# Mutating a nanobody against a bacterial RNA 2',3'-cyclic phosphodiesterase

Target, a bacterial RNA 2',3'-cyclic phosphodiesterase: MKEKVVMVETGEINIKSDSDSGRRLFLACWPDQSLQELLYDLARRLQLKHGGRRTERENIHLTLVFLGQVHQQKEQQLRKRLRLLDIKQFDLELDQAGSFTHCRINWVGPSIVPQGLKELHSVLKRISRELGFHSEQRSYRPHVSLLRDSHSETGHAMKPVQWKVNRYCLIESGQKRGGVEYKVIEEFPLADENS

Starting nanobody, numbered sequentially along the chain: QLQLVESGGGLVQAGGSLRLSCTASGRTSTMGWFRQGPGKEREFVARINVYDGSTYYADSVKGRFTISRDNAKNTLYLQMNSLKSEDTAVYYCAAYPERENPYESLELSWGKGTRVTVSS

The two are predicted to dock like this:
């Protein structure tokens, strides 16, 4: 039952903006600098065909879980869980290029999602749900966005780019002049493949 | 459900050593230590994978602390050497229970903690 309607007009149901001690966060596989440079060069070649703007070199990544606005207490609970996780490294092969037409984004991604990536995403998604964060309902479609405001294309095979994924990161999304700024809050190493 | 019981805390002079123990009531997948100093948030210290023995340490304790496990006794250890006043904290054992299926919760289990005081 909603509280008294009369209280609504008096401001007694004033939804006080909670302390804005939170920040906008997501979890991602973050390429090292050499891989970001390689993907940035690939993005230029795609740009010559499809137009648009390249994703900034420093921002190139593969999203795992989108968390949204995260309150400080929940962030600390998340980080404690992540620091104790022990998930294996995996190889990721980026071997197809495509687009999300409605978003005007051109991307590269795996035609076959490796089991390690499925496991990492599933565990992180489970933790996120248990802590009450945003819950994505759609199937997970791993990709690396390389162009924005670009012309769409039919998906196709490409020369594979190899990525040994040995860490994932907690990232803060912020604003800067002319775009978005990503800050690495914490890196979480993945365990060596030795079992 | 999983119960973790720490022991081994106490008062020790700077430069000294202590060994903490944590006994788990059931099977675990990863175990580790956290600590909470006066007026601070609980922070990570070290973890160990119970299957292959691999370890990971916070930078502040690398080279001074050693985490280990006795699988037969289901007991986790933290050997703390070259102790500093900054190591004064309540030390908590933490673990993920061994999952029997993918739908089980990934909530950490915690011990009640054991106090370590490093005097100068």
């Amino acid at each position: 039952m909603k509280e008294k309607v009369v209280m609504v007009e008096t401001g007694e149901i004033n939804i006080k903006s909670d302390s804005d001690s939170g920040r906008r966060l997501f979890l991602a596989c973050w390429p090292d600098q050499s891989l970001q440079e390689l993907l940035y060069d690939l993005a230029r070649r795609l740009q010559l065909k499809h137009g648009g703007r390249r994703t900034e070199r420093e921002n190139i990544h593969l999203t795992l879980v989108f968390l949204g606005q995260v309150h400080q207490q929940k962030e600390q609970q998340l980080r404690k869980r992540l620091r104790l996780l022990d998930i294996k490294q995996f190889d990721l092969e980026l071997d197809q290029a495509g687009s999300f037409t409605h978003c005007r984004i051109n991307w590269v991604g795996p035609s076959i999602v490796p089991q390690g990536l499925k496991e990492l995403h599933s565990v992180l998604k489970r933790i996120s749900r248990e802590l009450g964060f945003h819950s994505e309902q759609r199937s997970y479609r791993p990709h690396v966005s390389l162009l924005r405001d670009s012309h769409s294309e039919t998906g196709h095979a490409m020369k594979p780019v190899q990525w040994k994924v040995n860490r994932y990161c907690l990232i803060e999304s912020g604003q800067k002049r002319g775009g978005v700024e990503y800050k690495v809050i914490e890196e979480f190493p993945l365990a060596d493949e030795n079992s | 459900q999983l119960q973790l019981v720490e022991s081994g805390g106490g008062l020790v002079q700077a430069g000294g050593s202590l060994r903490l123990s944590c006994t788990a009531s059931g099977r675990t997948s990863t175990m580790g230590w956290f600590r909470q100093g006066p007026g601070k948030e609980r922070e990570f210290v070290a973890r160990i994978n119970v299957y292959d023995g691999s370890t990971y340490y916070a930078d502040s304790v690398k080279g001074r602390f050693t985490i280990s496990r006795d699988n037969a006794k289901n007991t986790l250890y933290l050997q703390m050497n070259s102790l500093k006043s900054e190591d004064t904290a309540v030390y908590y054992c933490a673990a993920y229970p061994e999952r029997e299926n993918p739908y089980e919760s990934l909530e950490l289990s915690w011990g009640k903690g054991t106090r370590v005081t490093v005097s100068s």

All structures and binding effects described here were computed, and would need experiments to confirm them.

## Trial 1: M31F and D52T

Together, M31F and D52T in the binder were predicted to strengthen binding to the target. Binder position 31 only grazed target L84, whether as methionine or phenylalanine. Binder D52 had formed a salt bridge with target K88, but had also sat near the negative charge of target D86. The neutral T52 made no lasting contact, while binder R47 gained packing against target L85 and a hydrogen bond to its backbone.

Removing a repulsion may have been worth more than the lost salt bridge, but neither mutation was tested alone, so neither could take the credit. Both entered the baseline.

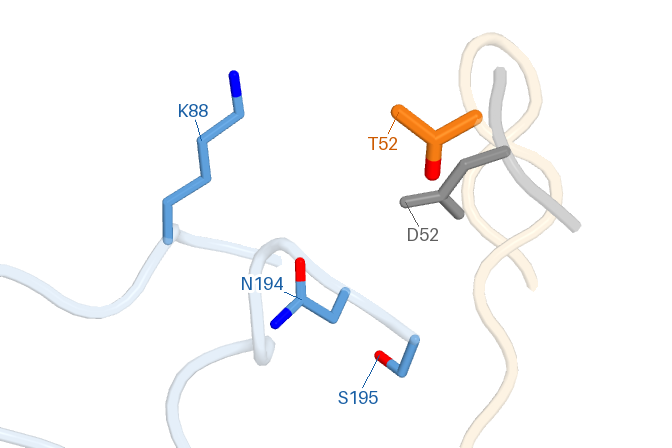
D52T near target K88, N194 and S195, with the old side chain in gray, the new one in orange and target residues in blue. Each close-up shows one of several predicted models, with close polar atoms joined by dashes; the text goes by what most predictions agree on, which may be fewer bonds.

## Trial 2: L106W

The L106W variant seemed, in the prediction, to bind the target more strongly than the baseline. Binder L106 had rested against V123, R126 and I127 on a target helix, while its backbone hydrogen-bonded to target R81 and E130. Tryptophan kept all of this and also reached target L85.

The larger ring probably filled this mostly hydrophobic site more completely, outweighing the packing lost between binder R47 and target L85, and between binder Y96 and target R81. L106W was carried forward.

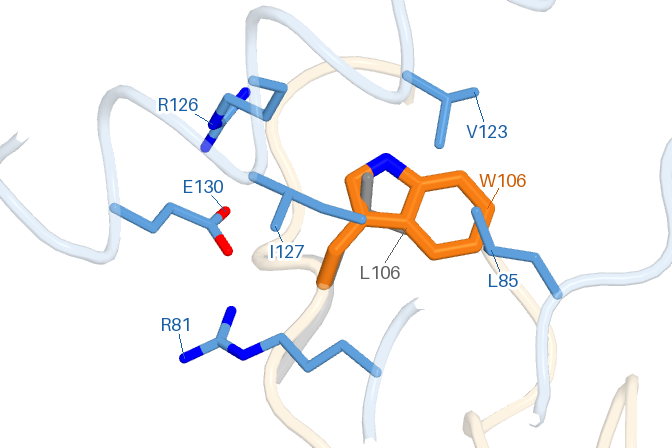
L106W among target R81, L85, V123, R126, I127 and E130.

## Trial 3: L108I

The L108I variant's predicted affinity for the target increased. Leucine and isoleucine both lay against the helical target residues K80, R81 and L84, so the position's own contacts did not explain the gain.

Elsewhere, binder F34 picked up packing with target L84 and binder R47 regained it with target L85, while binder E107 lost its contact with target R81. Moving the side chain's branch closer to the backbone may have let the neighbours settle better on the two target leucines. L108I joined the baseline.

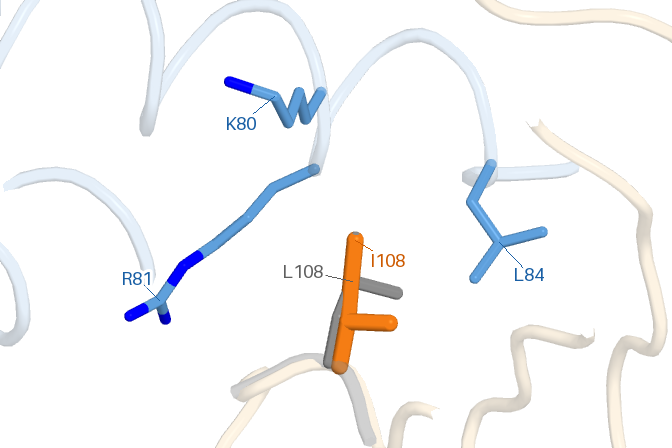
L108I beside target K80, R81 and L84.

## Trial 4: Y96D

The computed outcome of Y96D for engagement of the target was a large loss. Binder Y96 had done two jobs, packing against target L84 and L85 and hydrogen-bonding to the backbone of target R81. The variant could not be placed reliably on the target, so its contacts were unknown. A short, charged aspartate was presumably a poor substitute for an aromatic ring beside two leucines. The baseline kept Y96.

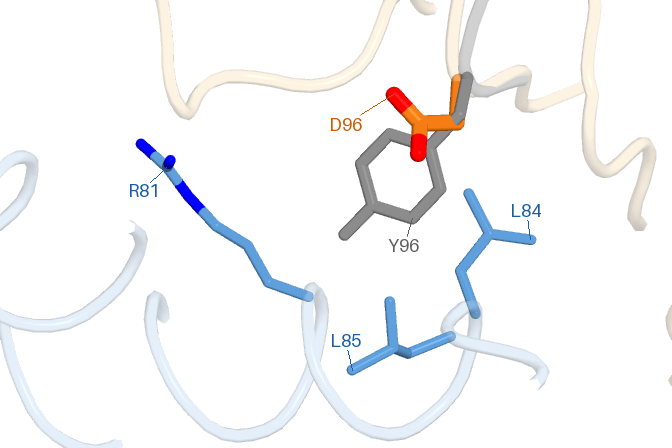
Y96D overlaid on the baseline's pose, with target R81, L84 and L85.

## Trial 5: Y103T

The binder bearing Y103T was predicted to stick to the target about as well as the baseline. Binder Y103 had hydrogen-bonded to target R126 through its own backbone, and threonine did likewise. That bond used no side-chain atoms, which probably explained why the ring was dispensable. The mutation was not adopted.

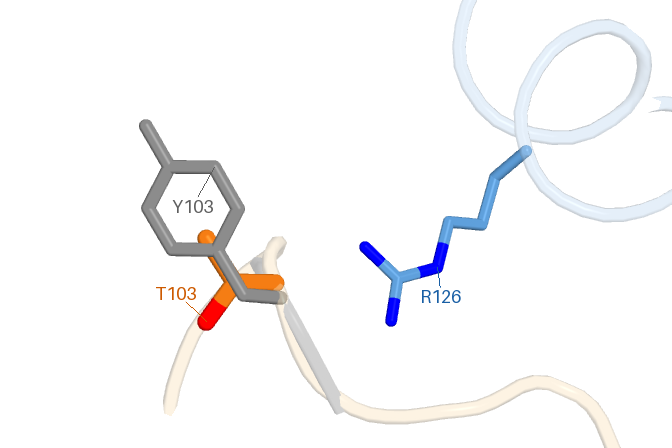
Y103T next to target R126.

## Trial 6: Y103R and E104K

Pairing Y103R with E104K in the binder left modelled binding roughly as it was. Binder R103 preserved the backbone hydrogen bond to target R126, and position 104 only brushed target R126 and E130 before and after. Even this considerable shift toward positive charge made little net difference, suggesting that both side chains faced mostly solvent. Neither mutation was kept.

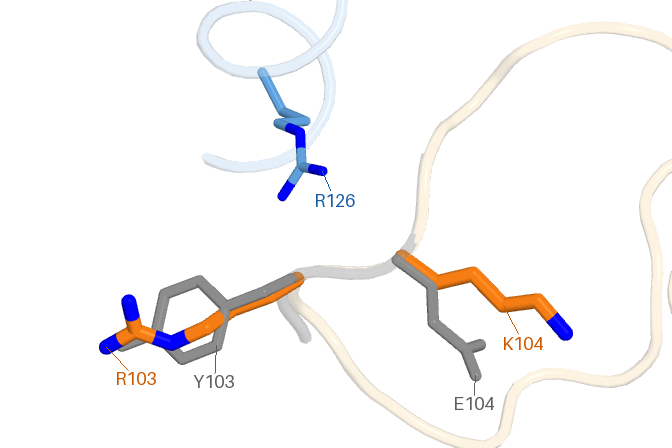
Y103R and E104K with target R126.

## Trial 7: R47K

In the model, the R47K variant appeared to bind about as strongly as the baseline. Binder R47 had hydrogen-bonded to the backbone of target R83 and L85 and leaned on target L84 and L85. Lysine retained everything except the packing on L85. A long side chain ending in a positively charged hydrogen-bond donor was apparently enough. With nothing gained, R47 stayed.

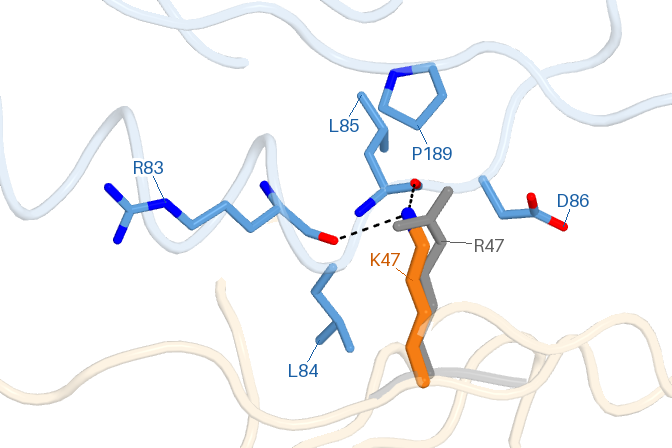
R47K alongside target R83, L84, L85, D86 and P189.

## Trial 8: Y96S

The Y96S variant's computed affinity for the target decreased sharply. No trustworthy arrangement of the complex emerged, leaving only the old contacts to reason from. Serine has a hydroxyl, as tyrosine does, but was likely too short to reach the backbone of target R81 or to cover target L84 and L85. The mutation was discarded.

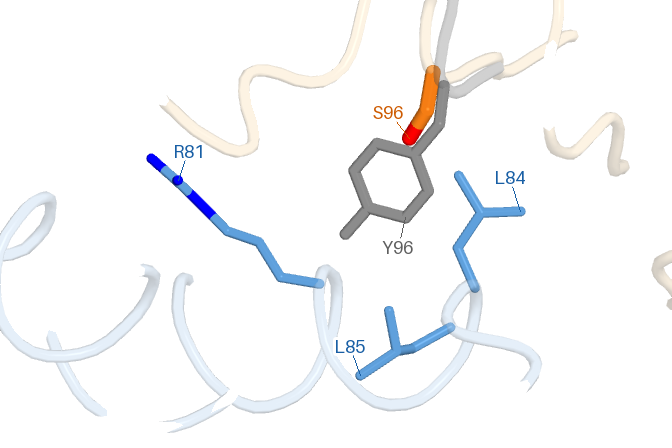
Y96S superimposed on the baseline's pose, near target R81, L84 and L85.

## Trial 9: Y103E

For engagement of the target, Y103E brought essentially no predicted change. Glutamate might have paired with the positive charge of target R126, but the model showed only the binder backbone hydrogen bond that tyrosine had already made. Opposite charges near each other do not guarantee a salt bridge. The baseline was unchanged.

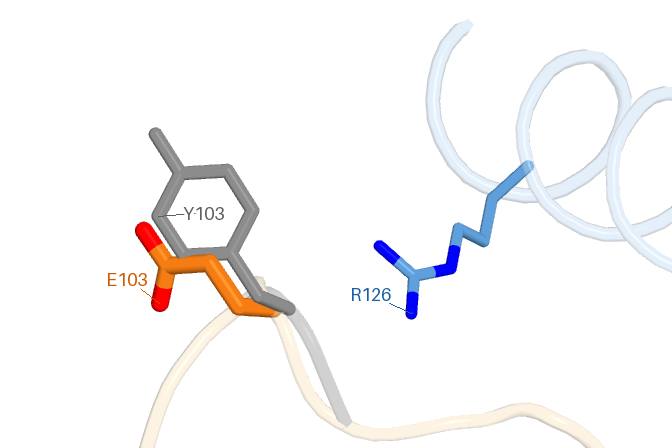
Y103E beside target R126.

## Trial 10: Y56V

The binder bearing Y56V was expected to hold the target about as well as the baseline. Binder Y56 had lain against P189 in a target loop, whereas the smaller valine found no consistent partner. Binder R47 also traded packing on target L85 for packing on target D86. Aromatic rings often pair well with proline, but this pairing seemed to contribute little. Y56V was not carried forward.

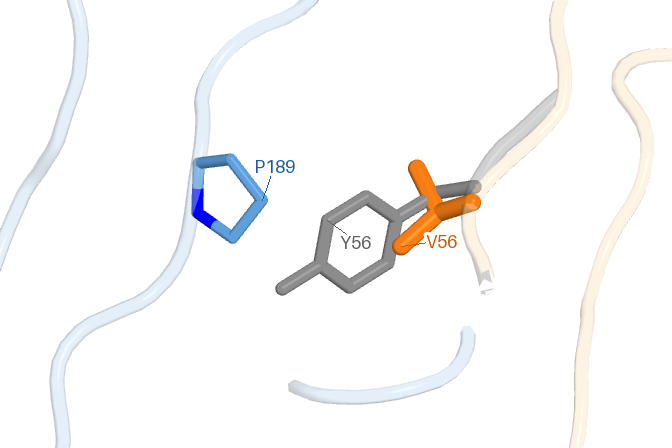
Y56V near target P189.

## Trial 11: W106Q

W106Q in the binder greatly weakened predicted binding to the target. Glutamine kept the backbone hydrogen bonds to target R81 and E130 and still touched target V123, R126 and I127, but no longer reached target L85. Binder R47 added packing against target D86.

The original leucine had also lacked the L85 contact, at a smaller cost, so reach was probably only part of the explanation. Burying a polar amide among hydrophobic side chains likely added a penalty for giving up its bonds to water. W106 was retained.

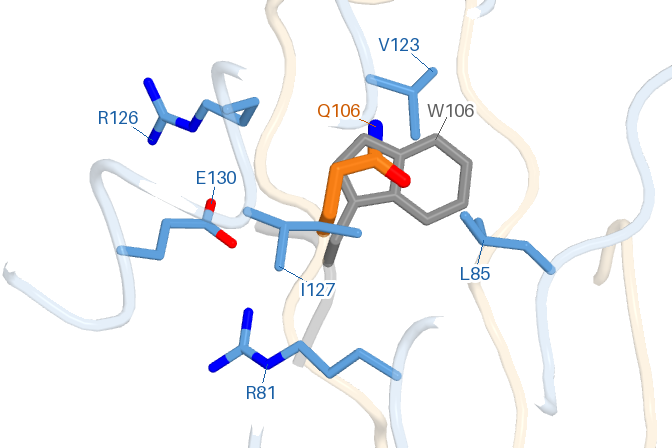
W106Q among target R81, L85, V123, R126, I127 and E130.

## Trial 12: Y96H

The Y96H variant seemed, by computation, to bind far less strongly than the baseline. Its placement on the target was too uncertain to yield contacts. Histidine is aromatic, but smaller and more polar than tyrosine, and it may have been unable both to cover target L84 and L85 and to reach the backbone of target R81. Tyrosine remained in the baseline.

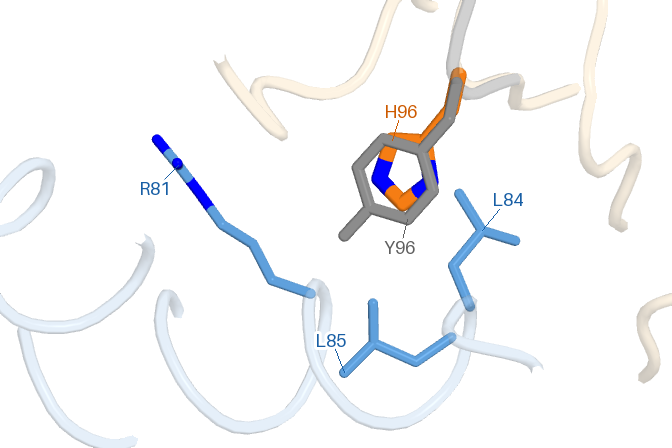
Y96H with target R81, L84 and L85.

## Trial 13: A94M

The A94M variant's modelled affinity for the target fell steeply. Binder A94 had made only glancing contact with target L84, and the methionine variant gave no dependable complex, so contacts did not explain the loss. Possibly the longer side chain crowded that leucine or the surrounding binder residues, since light contact need not mean spare room. Alanine was kept.

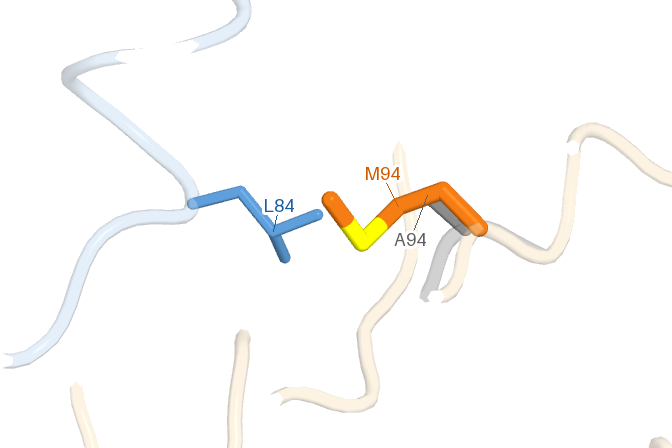
A94M overlaid on the baseline's pose, beside target L84.

## Trial 14: Y96L

The predicted outcome of Y96L for engagement of the target was a heavy loss. Leucine still packed against target L84 and L85, but could not make tyrosine's hydrogen bond to the backbone of target R81. Binder W106 also lost its backbone bond to target R81, and binder F34 came away from target L84.

New packing of binder R47 on target D86 and binder E107 on target R81 did not compensate. Hydrophobic contact alone appeared insufficient at position 96, and the mutation was set aside.

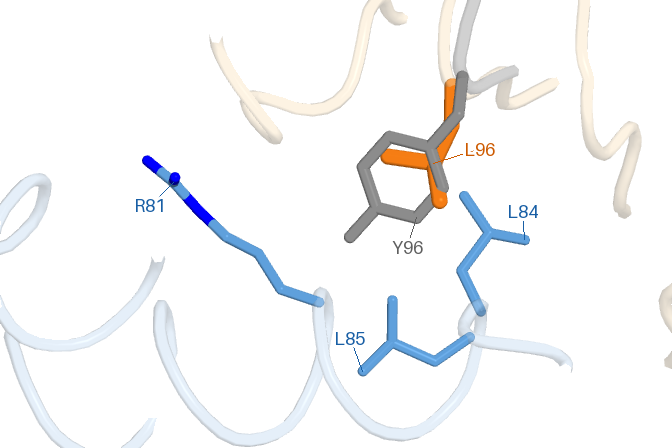
Y96L next to target R81, L84 and L85.

## Trial 15: Y103D

The binder bearing Y103D was predicted to stick about as well as the baseline. Like tyrosine, threonine, arginine and glutamate, aspartate hydrogen-bonded to target R126 through the binder's backbone. Such tolerance of size and charge suggested that the main chain did the work here. Y103 was left in place.

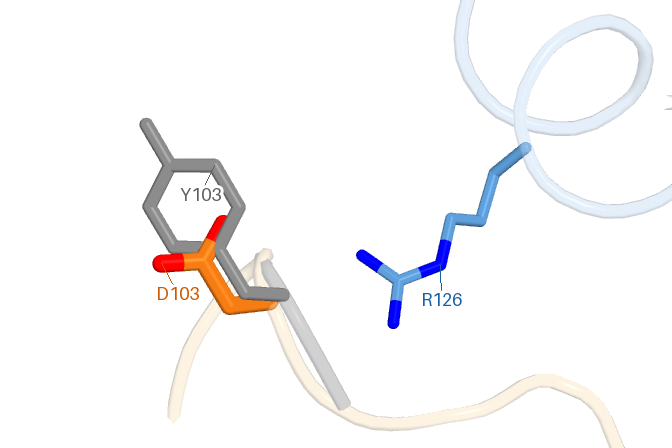
Y103D near target R126.

## The final design

The best design carried M31F, D52T, L106W and L108I. It was predicted to bind far better than the starting nanobody, and its interface was modelled with confidence.

Final sequence: QLQLVESGGGLVQAGGSLRLSCTASGRTSTFGWFRQGPGKEREFVARINVYTGSTYYADSVKGRFTISRDNAKNTLYLQMNSLKSEDTAVYYCAAYPERENPYESWEISWGKGTRVTVSS

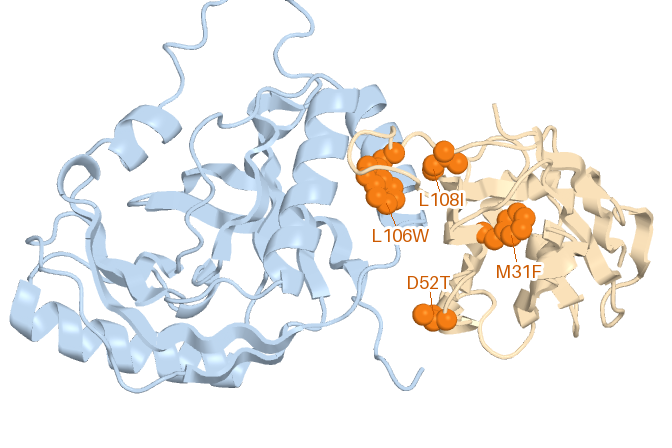
The final complex, with the target in pale blue, the binder in pale orange and the side chains changed by M31F, D52T, L106W and L108I as orange spheres.

## What this target wants from a binder

The predictions favored hydrophobic cover over target L84, L85, V123 and I127, secured by hydrogen bonds, with binder positions 96 and 106 carrying much of the interface. Position 96 did best with tyrosine, which combined packing with a bond to the target backbone. Position 106 preferred a large, mostly nonpolar side chain, with tryptophan ahead of leucine and far ahead of glutamine. In supporting roles, isoleucine was preferred to leucine at 108, either arginine or lysine served at 47, and F31 and T52 helped when introduced as a pair.

The mutations tried at binder positions 56, 103 and 104 made little difference. The predictions argued against replacing the binder's Y96 with residues offering only part of its chemistry, putting a polar side chain at 106, or adding bulk at A94.